# Mutations in a nanobody modelled against the NikR nickel-binding domain

The target was the transcription factor NikR nickel binding C-terminal domain-containing protein from Alphaproteobacteria, possibly represented by a single domain.

Target sequence: MVAERGLPSRSQMIAELIRHELAEHSGERPDAMLAGTITLIYRAESGRVRHALAQTQLGYVKEVISAQNVFLEDDQAMEVLLVQGPAERLQQLCDALRKVRGVQQIKLVTTTALLPPLHFHGDDAPFDGESTPP

Starting nanobody (both chains numbered sequentially): EVQLLESGGGLVQPGGSLRLSCAASGRPISDYGMAWFRQAPGKERELVSEIYFNGSAYYADSVKGRFTISRDNSKNTLYLQMNSLKPEDTAVYYCNAELATEDGRLDYWGQGTLVTVSS

Modelled complex:
């Protein structure tokens, strides 16, 4: 999707289009770190769906911080996942969960207000490339 | 919107085999929870098998060990390999794509393919 505006260089126009696409996806660069919740309602009558949900989450152990599960009336259950990670990974997890058969509703809500770090590597990037400031 | 078209049904003798295909268009089947259902005359539609994103599958007790669900995302096609067929397997078989949203779930159905198991 490249549009030429006539006056700016082609490179400047491409850069403007890219910035416009990124702004429309506020907080949604693929590598942007986000926190949030995934709330889902699922059929709980046989345990089959809950097993599939758990298997899905095993691929996202770095992103899923905790999960709460509440059984509801009419053989339904609610699960709320507290998540944090790259925006692309959170969307991939949500997409994987929404296609588990038996899930009735699902919503991902994200924020740039990250959870406090619990580990020693919150600020250290081995490939940062910059010297430690004095 | 995904569109689903089943094929591969037909008449087969007991003990025989058939492979059903569900060709999808409009959207990739990898975006959906995919399953096979069947409906015999005068009966309710029942789940036969469903496949999960990691390749594992669920089978109804009546078909376990005889039927195998699979998908080929590059061909956008879901399959049902049916072995050791019995007269009780006679039904119209339907492909189903399911997706949860924040307001409920969406279901997309094919038109079905008839399987008749008869001597």
């Amino acid at each position: 999707m490249v549009a030429e505006r006539g006056l700016p260089s082609r490179s400047q126009m491409i850069a403007e289009l890219i910035r416009h696409e990124l702004a429309e996806h506020s907080g949604e660069r693929p590598d942007a770190m986000l926190a949030g919740t995934i709330t889902l309602i699922y059929r709980a009558e046989s345990g089959r769906v809950r097993h599939a949900l758990a298997q899905t989450q095993l691929g996202y152990v770095k992103e899923v911080i905790s999960a709460q599960n509440v059984f509801l009336e009419d053989d339904q259950a609610m699960e709320v996942l507290l998540v944090q990670g790259p925006a692309e990974r959170l969307q991939q997890l949500c997409d994987a969960l929404r296609k588990v058969r038996g899930v009735q509703q699902i919503k991902l809500v994200t924020t740039t207000a990250l959870l406090p770090p619990l580990h020693f590597h919150g600020d250290d990037a081995p490939f940062d490339g910059e010297s430690t400031p004095p | 919107e995904v569109q689903l078209l089943e094929s591969g049904g037909g008449l087969v003798q007991p003990g025989g085999s058939l492979r059903l295909s569900c060709a999808a268009s409009g959207r990739p089947i990898s975006d959906y929870g995919m399953a096979w259902f069947r409906q015999a005359p005068g009966k309710e539609r029942e789940l036969v098998s469903e496949i999960y994103f990691n390749g594992s599958a669920y089978y109804a007790d009546s078909v376990k060990g005889r039927f195998t669900i699979s998908r080929d995302n590059s061909k956008n096609t879901l399959y049902l390999q049916m072995n050791s067929l019995k007269p009780e397997d006679t039904a119209v078989y339907y492909c189903n794509a399911e997706l949860a949203t924040e307001d409920g779930r969406l279901d997309y159905w094919g038109q079905g393919t008839l399987v008749t198991v008869s001597s």

All structures and binding effects described here were computed, and none was measured.

## CDR3 and CDR2 contacts

The first trial introduced Gly104Leu into CDR3 of the starting design, which served as the initial reference, and gave a predicted loss. The glycine had grazed target Gln104 and Gln105, whereas the leucine brushed only Gln104. The larger side chain thus found no surface to pack against, and it may have restricted a loop that benefited from the flexibility of glycine.

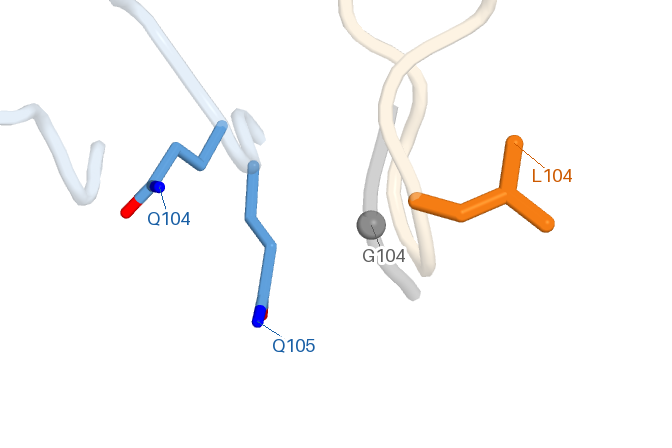
Gly104Leu is shown near target Gln104 and Gln105, with the old side chain in gray, the new one in orange and target residues in blue. In every panel, a dashed line is a polar contact in that particular model; the text counts only contacts that most of the models share.

Glu102Lys, also in CDR3, was disfavored by the calculation. Both residues packed against target Lys107, and the lysine added a backbone hydrogen bond to target Ile106. Placing a positive charge beside Lys107, where a negative one had been, probably outweighed that bond.

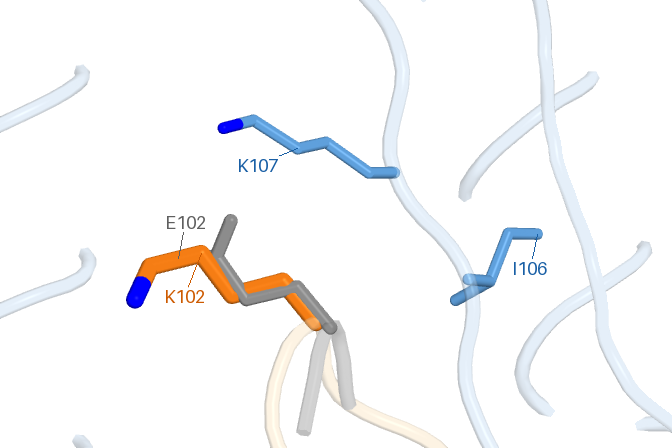
Glu102Lys is shown with target Ile106 and Lys107.

The CDR2 mutation Tyr52Ser was predicted to boost binding. The tyrosine had rested on target Ala52, while the serine made no persistent contact with the target. These contacts did not explain the gain, although removing a bulky ring may have let neighboring residues settle more comfortably. This variant became the reference.

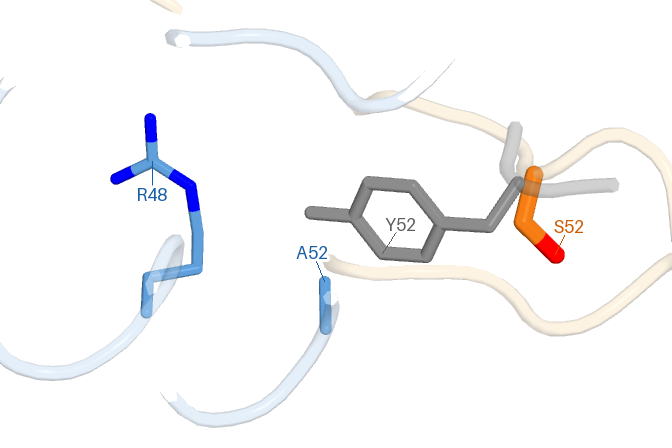
Tyr52Ser is shown with target Arg48 and Ala52.

The next trial combined Phe53Met and Tyr58Asp in CDR2 with Glu98Ser and Leu99Gly in CDR3, and the set was predicted to be deleterious. Position 53 lost its packing on target Thr56 and Ala96, while positions 58 and 99 kept only marginal contact with target Arg48 and Arg98, respectively. Ser98 gave up the glutamate's packing and salt bridge with target Arg101, along with its hydrogen bond to the backbone of target Gly102.

The pose shifted, allowing binder Glu102 to pair with target Lys107 and binder Arg105 to form hydrogen bonds to the backbone of target Arg98 and Val100. The widespread loss of packing may have outweighed these additions, but no single mutation could be held responsible.

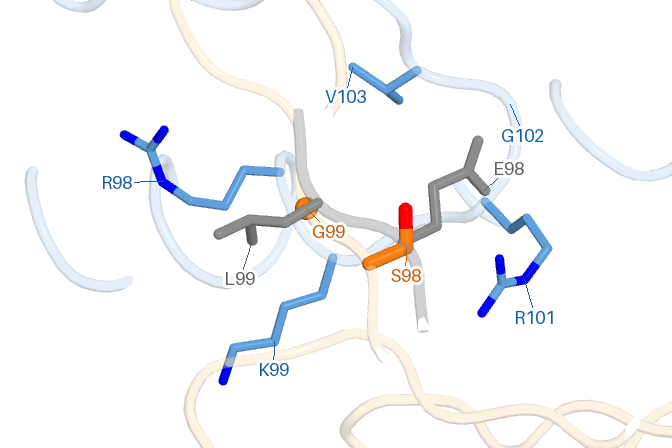
Glu98Ser and Leu99Gly are shown with target Arg98, Lys99, Arg101, Gly102 and Val103.

Arg105Val in CDR3 was predicted to be neutral. The arginine had packed on target Gln104 and formed hydrogen bonds with it, including one between the backbones, but it also lay near the like-charged target Arg43. Valine kept only the packing, and binder Leu99 gained contact with target Lys99. Relief of repulsion may have balanced the lost bonds. The Tyr52Ser design remained the reference.

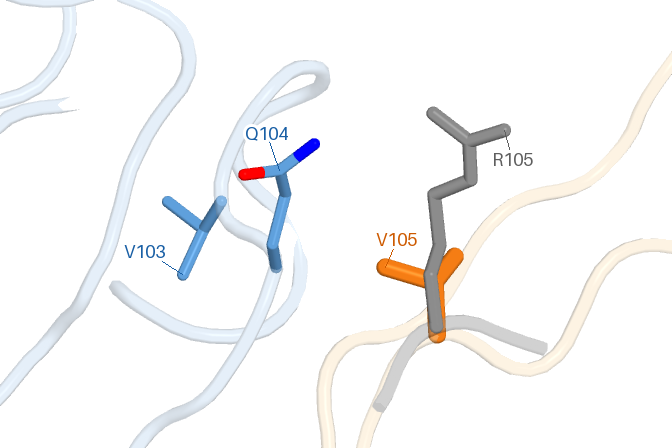
Arg105Val is shown with target Val103 and Gln104.

## CDR3 at the target's Arg98 to Arg101 segment

Glu98Ile produced a predicted gain. Isoleucine could form neither the glutamate's salt bridge to target Arg101 nor its hydrogen bond to target Gly102, and instead packed against target Lys99 and Arg101. Lysine and arginine carry their charges on long hydrocarbon stems, which can make good partners for a nonpolar side chain.

The pose also shifted. Binder Phe37, in the framework, came to rest on target Arg101 as binder Gly33 and Ala35 lost their interactions with it, and binder Glu102 formed a salt bridge with target Lys107. Less helpfully, binder Arg105 lost a hydrogen bond to target Gln104 and approached the positive charge of Arg101. The gain may therefore have reflected the overall reseating as well as the isoleucine's own packing. The mutation was carried into the reference.

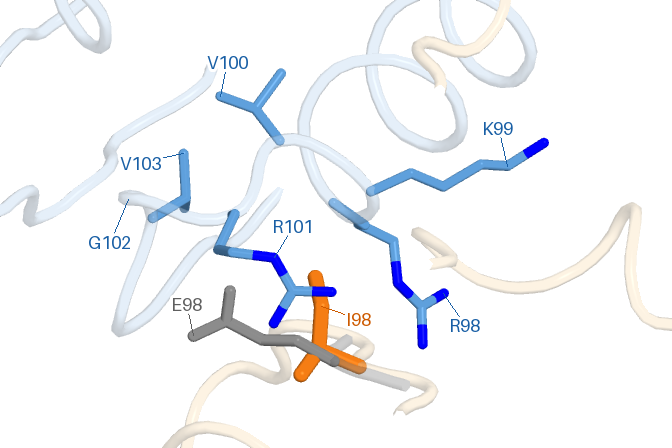
Glu98Ile is shown with the target segment from Arg98 to Val103.

At the same position, Ile98Trp was predicted to diminish binding. Tryptophan left target Lys99, packed along target Arg101 to Gln104 and made hydrogen bonds to the backbone of target Val100 and Val103. In the altered pose, binder Asp107 gained a salt bridge to target Arg101, but binder Glu50 lost both its salt bridge and its packing there. The large ring appeared to win its contacts at the expense of a better arrangement around Arg101, and Ile98 was retained.

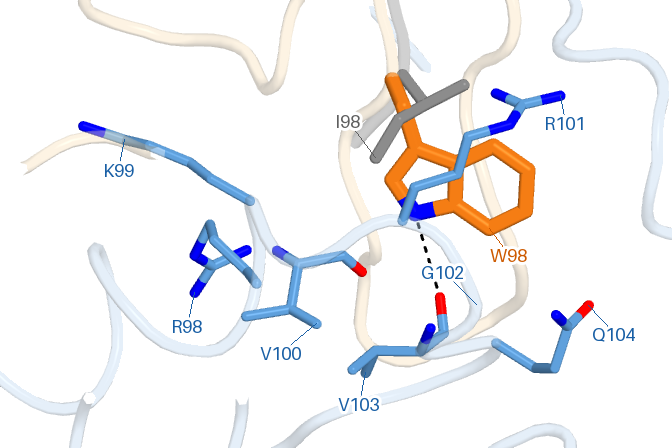
Ile98Trp is shown with the target segment from Arg98 to Gln104.

The neighboring mutation Leu99Gln left predicted binding essentially unchanged. Glutamine packed against target Arg98, in a helix, as leucine had. This suggested that the position could accept either a polar or a nonpolar side chain of moderate size. The reference kept leucine.

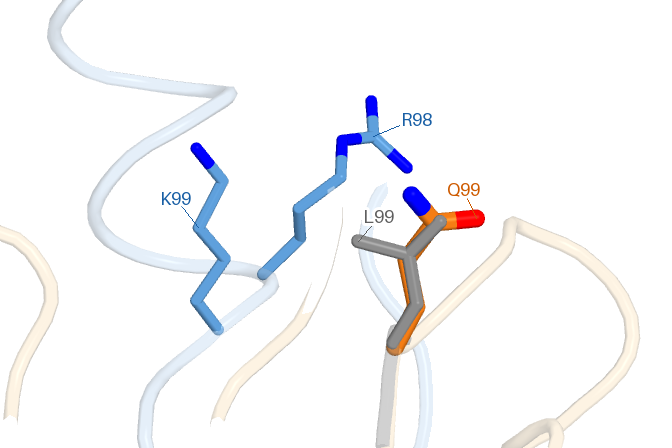
Leu99Gln is shown with target Arg98 and Lys99.

## Residues around target Lys99 and Arg101

Asp31Leu in CDR1, Phe53Asp and Tyr58Ser in CDR2, and Arg105Val in CDR3 were introduced together, and the combination was favored by the calculation. Asp53 traded the phenylalanine's contacts with target Thr56 and Ala96 for packing and a salt bridge with target Lys99. Val105 still packed on target Gln104, losing the backbone hydrogen bond but removing a positive charge from the vicinity of target Arg101. Ser58 no longer reached target Arg48, and position 31 only skimmed Lys99 both before and after.

The new salt bridge and the reduced repulsion were plausible contributors, although this trial could not separate them. Arg105Val alone had been neutral, but that was before Glu98Ile brought the arginine near target Arg101. All four mutations entered the reference.

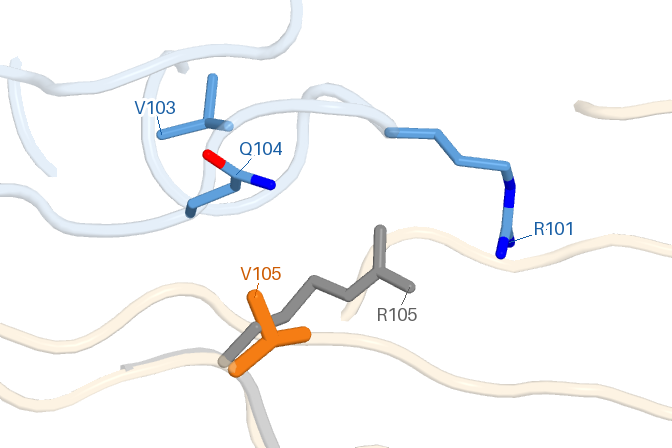
Arg105Val is shown with target Arg101, Val103 and Gln104.

For Gly33Asn in CDR1, the result was a predicted loss. Glycine had made only slight contact with target Lys99 and Arg101. Asparagine packed on both and formed hydrogen bonds to Arg101 and the Lys99 backbone, but binder Ile98 lost its packing on Lys99. The added side chain probably competed for space that the isoleucine had used to better effect.

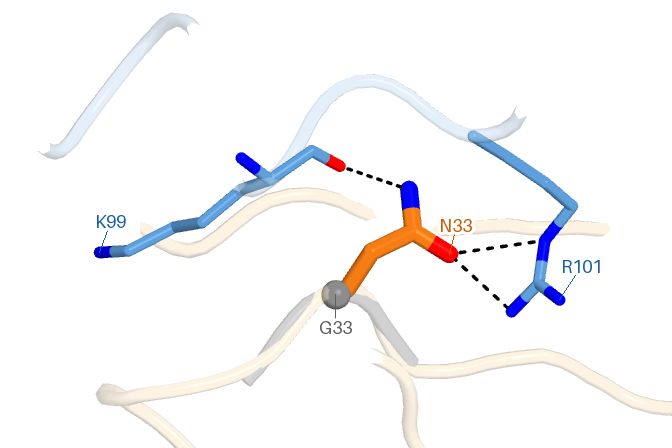
Gly33Asn is shown with target Lys99 and Arg101.

Asn96Leu, at the base of CDR3, was predicted to be strongly deleterious. The asparagine had formed a hydrogen bond with target Arg101, and no reliable complex could be modelled for the variant. Leucine is similar in size but cannot accept a hydrogen bond, so it may have left the arginine's charged tip short of a polar partner.

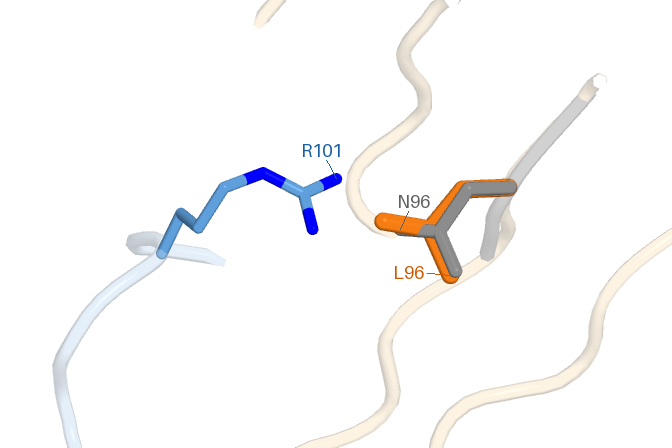
Asn96Leu is shown with target Arg101.

## CDR3 against target Arg98

Ala100Asp led to a large predicted loss. The alanine had packed against target Arg98 and Val103, with its backbone hydrogen-bonded to Arg98. The variant had no dependable binding pose, so its contacts could not be assessed. Although an acid might seem suited to a nearby arginine, this close-fitting site probably lacked the room and solvent exposure that a carboxylate needs.

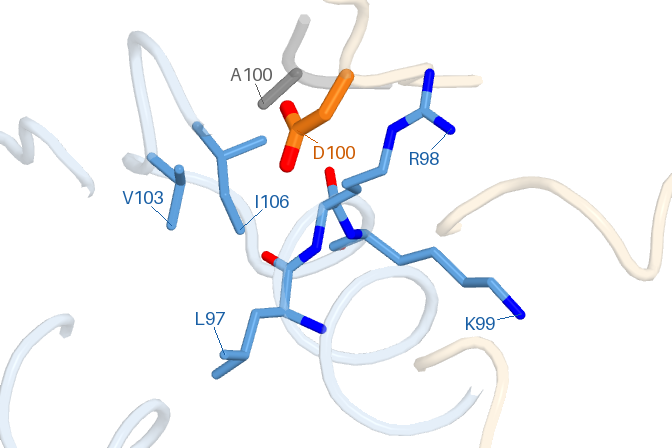
Ala100Asp is shown with target Leu97, Arg98, Lys99, Val103 and Ile106.

The calculation strongly disfavored Leu99Trp. The leucine had lain against target Arg98, whereas the tryptophan variant could not be placed on the target with confidence. Since glutamine had been tolerated here in an earlier reference, the bulk and rigidity of the ring were the likely problem.

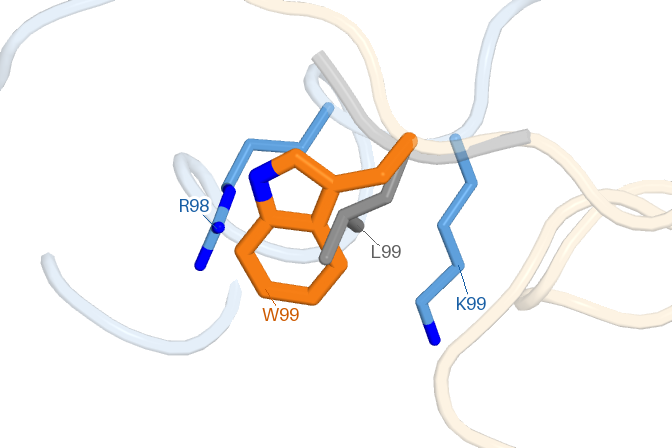
Leu99Trp is shown with target Arg98 and Lys99.

## CDR2 and CDR1 near target Lys99

Asp53Asn was predicted to diminish binding sharply. The aspartate had packed and formed a salt bridge with target Lys99, and its replacement left the pose uncertain. Because asparagine keeps nearly the same shape without the charge, the result suggested that this reference depended on the ion pair. Earlier designs had adopted a pose with Phe53, so the dependence may have been specific to this background.

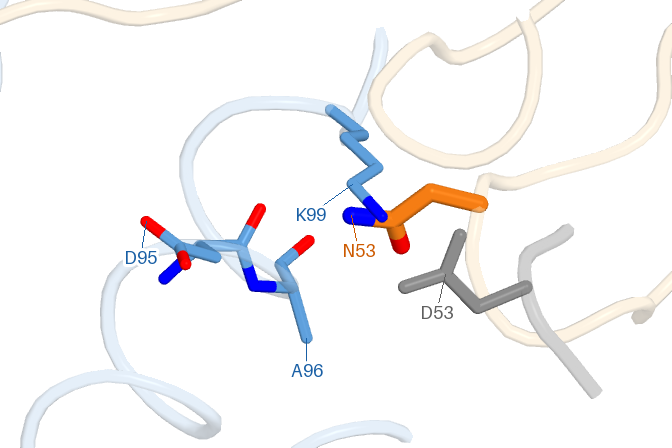
Asp53Asn is shown with target Asp95, Ala96 and Lys99.

Leu31Asn made no appreciable difference in the calculation. The pose moved, but both residues were at the edge of contact with target Lys99. This tolerance suggested that the leucine had contributed little to the earlier combined gain, though it stayed in the reference.

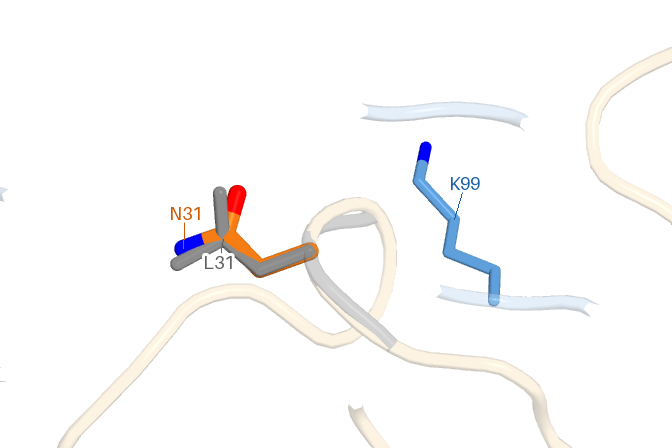
Leu31Asn is shown with target Lys99.

Ser30Glu and Gly33Asp in CDR1, together with Ile98Asp and Thr101Leu in CDR3, gave a large predicted loss. In the reference, the Ser30 backbone had formed a hydrogen bond with target Lys99, Gly33 and Ile98 had faced target Lys99 and Arg101, and the Thr101 backbone had paired with that of target Ile106. No credible pose emerged for the variant. Clustered acids may have crowded the site and repelled one another while removing the isoleucine's packing, but their effects could not be separated from that of Thr101Leu.

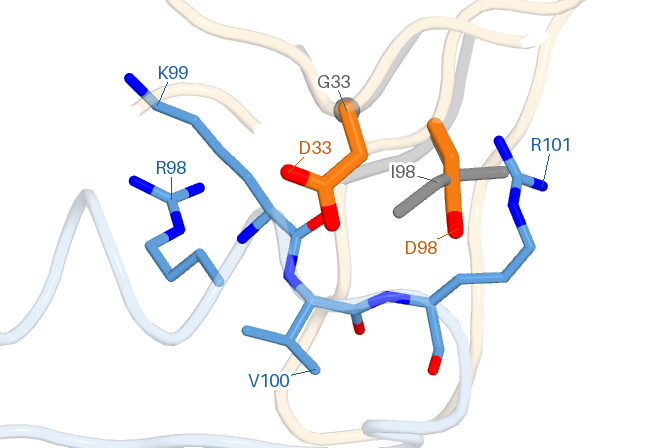
Ile98Asp and Gly33Asp are shown with target Arg98, Lys99, Val100 and Arg101.

On its own, Ser30Val was strongly disfavored by the calculation. The serine had bonded to target Lys99 through its backbone, and the variant's position on the target was unresolved. Valine retains the same backbone groups, so this contact did not explain the loss. Its branched side chain may have altered the shape of CDR1.

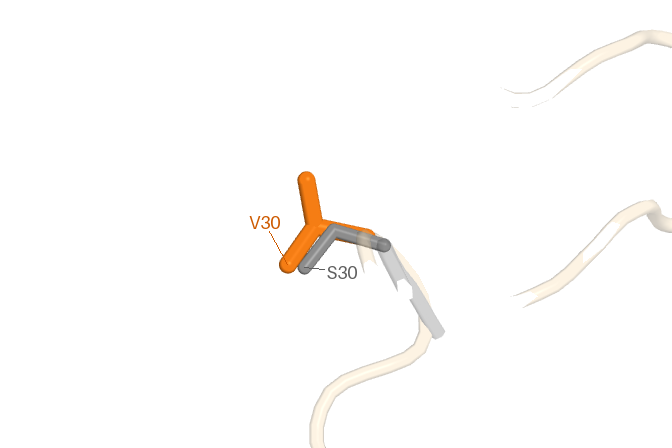
Ser30Val is shown in close-up, with no target residue near enough to be drawn.

## The overall complex

The best design carried Asp31Leu, Tyr52Ser, Phe53Asp, Tyr58Ser, Glu98Ile and Arg105Val. Its interface was modelled with confidence, and it showed a large predicted gain over the starting nanobody.

Final sequence: EVQLLESGGGLVQPGGSLRLSCAASGRPISLYGMAWFRQAPGKERELVSEISDNGSASYADSVKGRFTISRDNSKNTLYLQMNSLKPEDTAVYYCNAILATEDGVLDYWGQGTLVTVSS

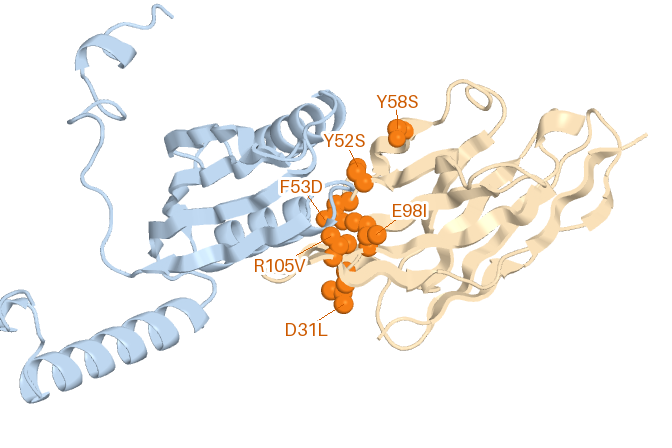
The whole final complex is shown with the target in pale blue, the binder in pale orange and the side chains that differ from the start as orange spheres.

## What the target wants from a binder

The predictions favored a binder that met the target's basic residues with both well-placed polar partners and nonpolar packing. Binder Asp53 paired with target Lys99, binder Glu50 with target Arg48 and Arg101, and binder Glu102 with target Lys107. Binder Asn96 supplied a hydrogen bond to Arg101, while binder Phe37 packed on that arginine and binder Ile98 on both it and Lys99. Glu50 and Phe37 were never mutated, so their roles rested on modelled contacts alone.

Along CDR3, the favored arrangement had a medium-sized residue at position 99 and a small alanine at 100 against target Arg98, followed by backbone hydrogen bonds from positions 101 and 102 to the target strand at Ile106. Serine was preferred at binder positions 30 and 52 and glycine at 33 and 104, while 31 and 105 tolerated the single replacements tried.

The calculations argued against tryptophan at binder positions 98 and 99, leucine at 96, aspartate at 100, lysine at 102 and neutralizing Asp53. Neither extra acids nor extra contacts were reliably beneficial in the predictions, which favored side chains that left room for the existing interactions with target Lys99 and Arg101.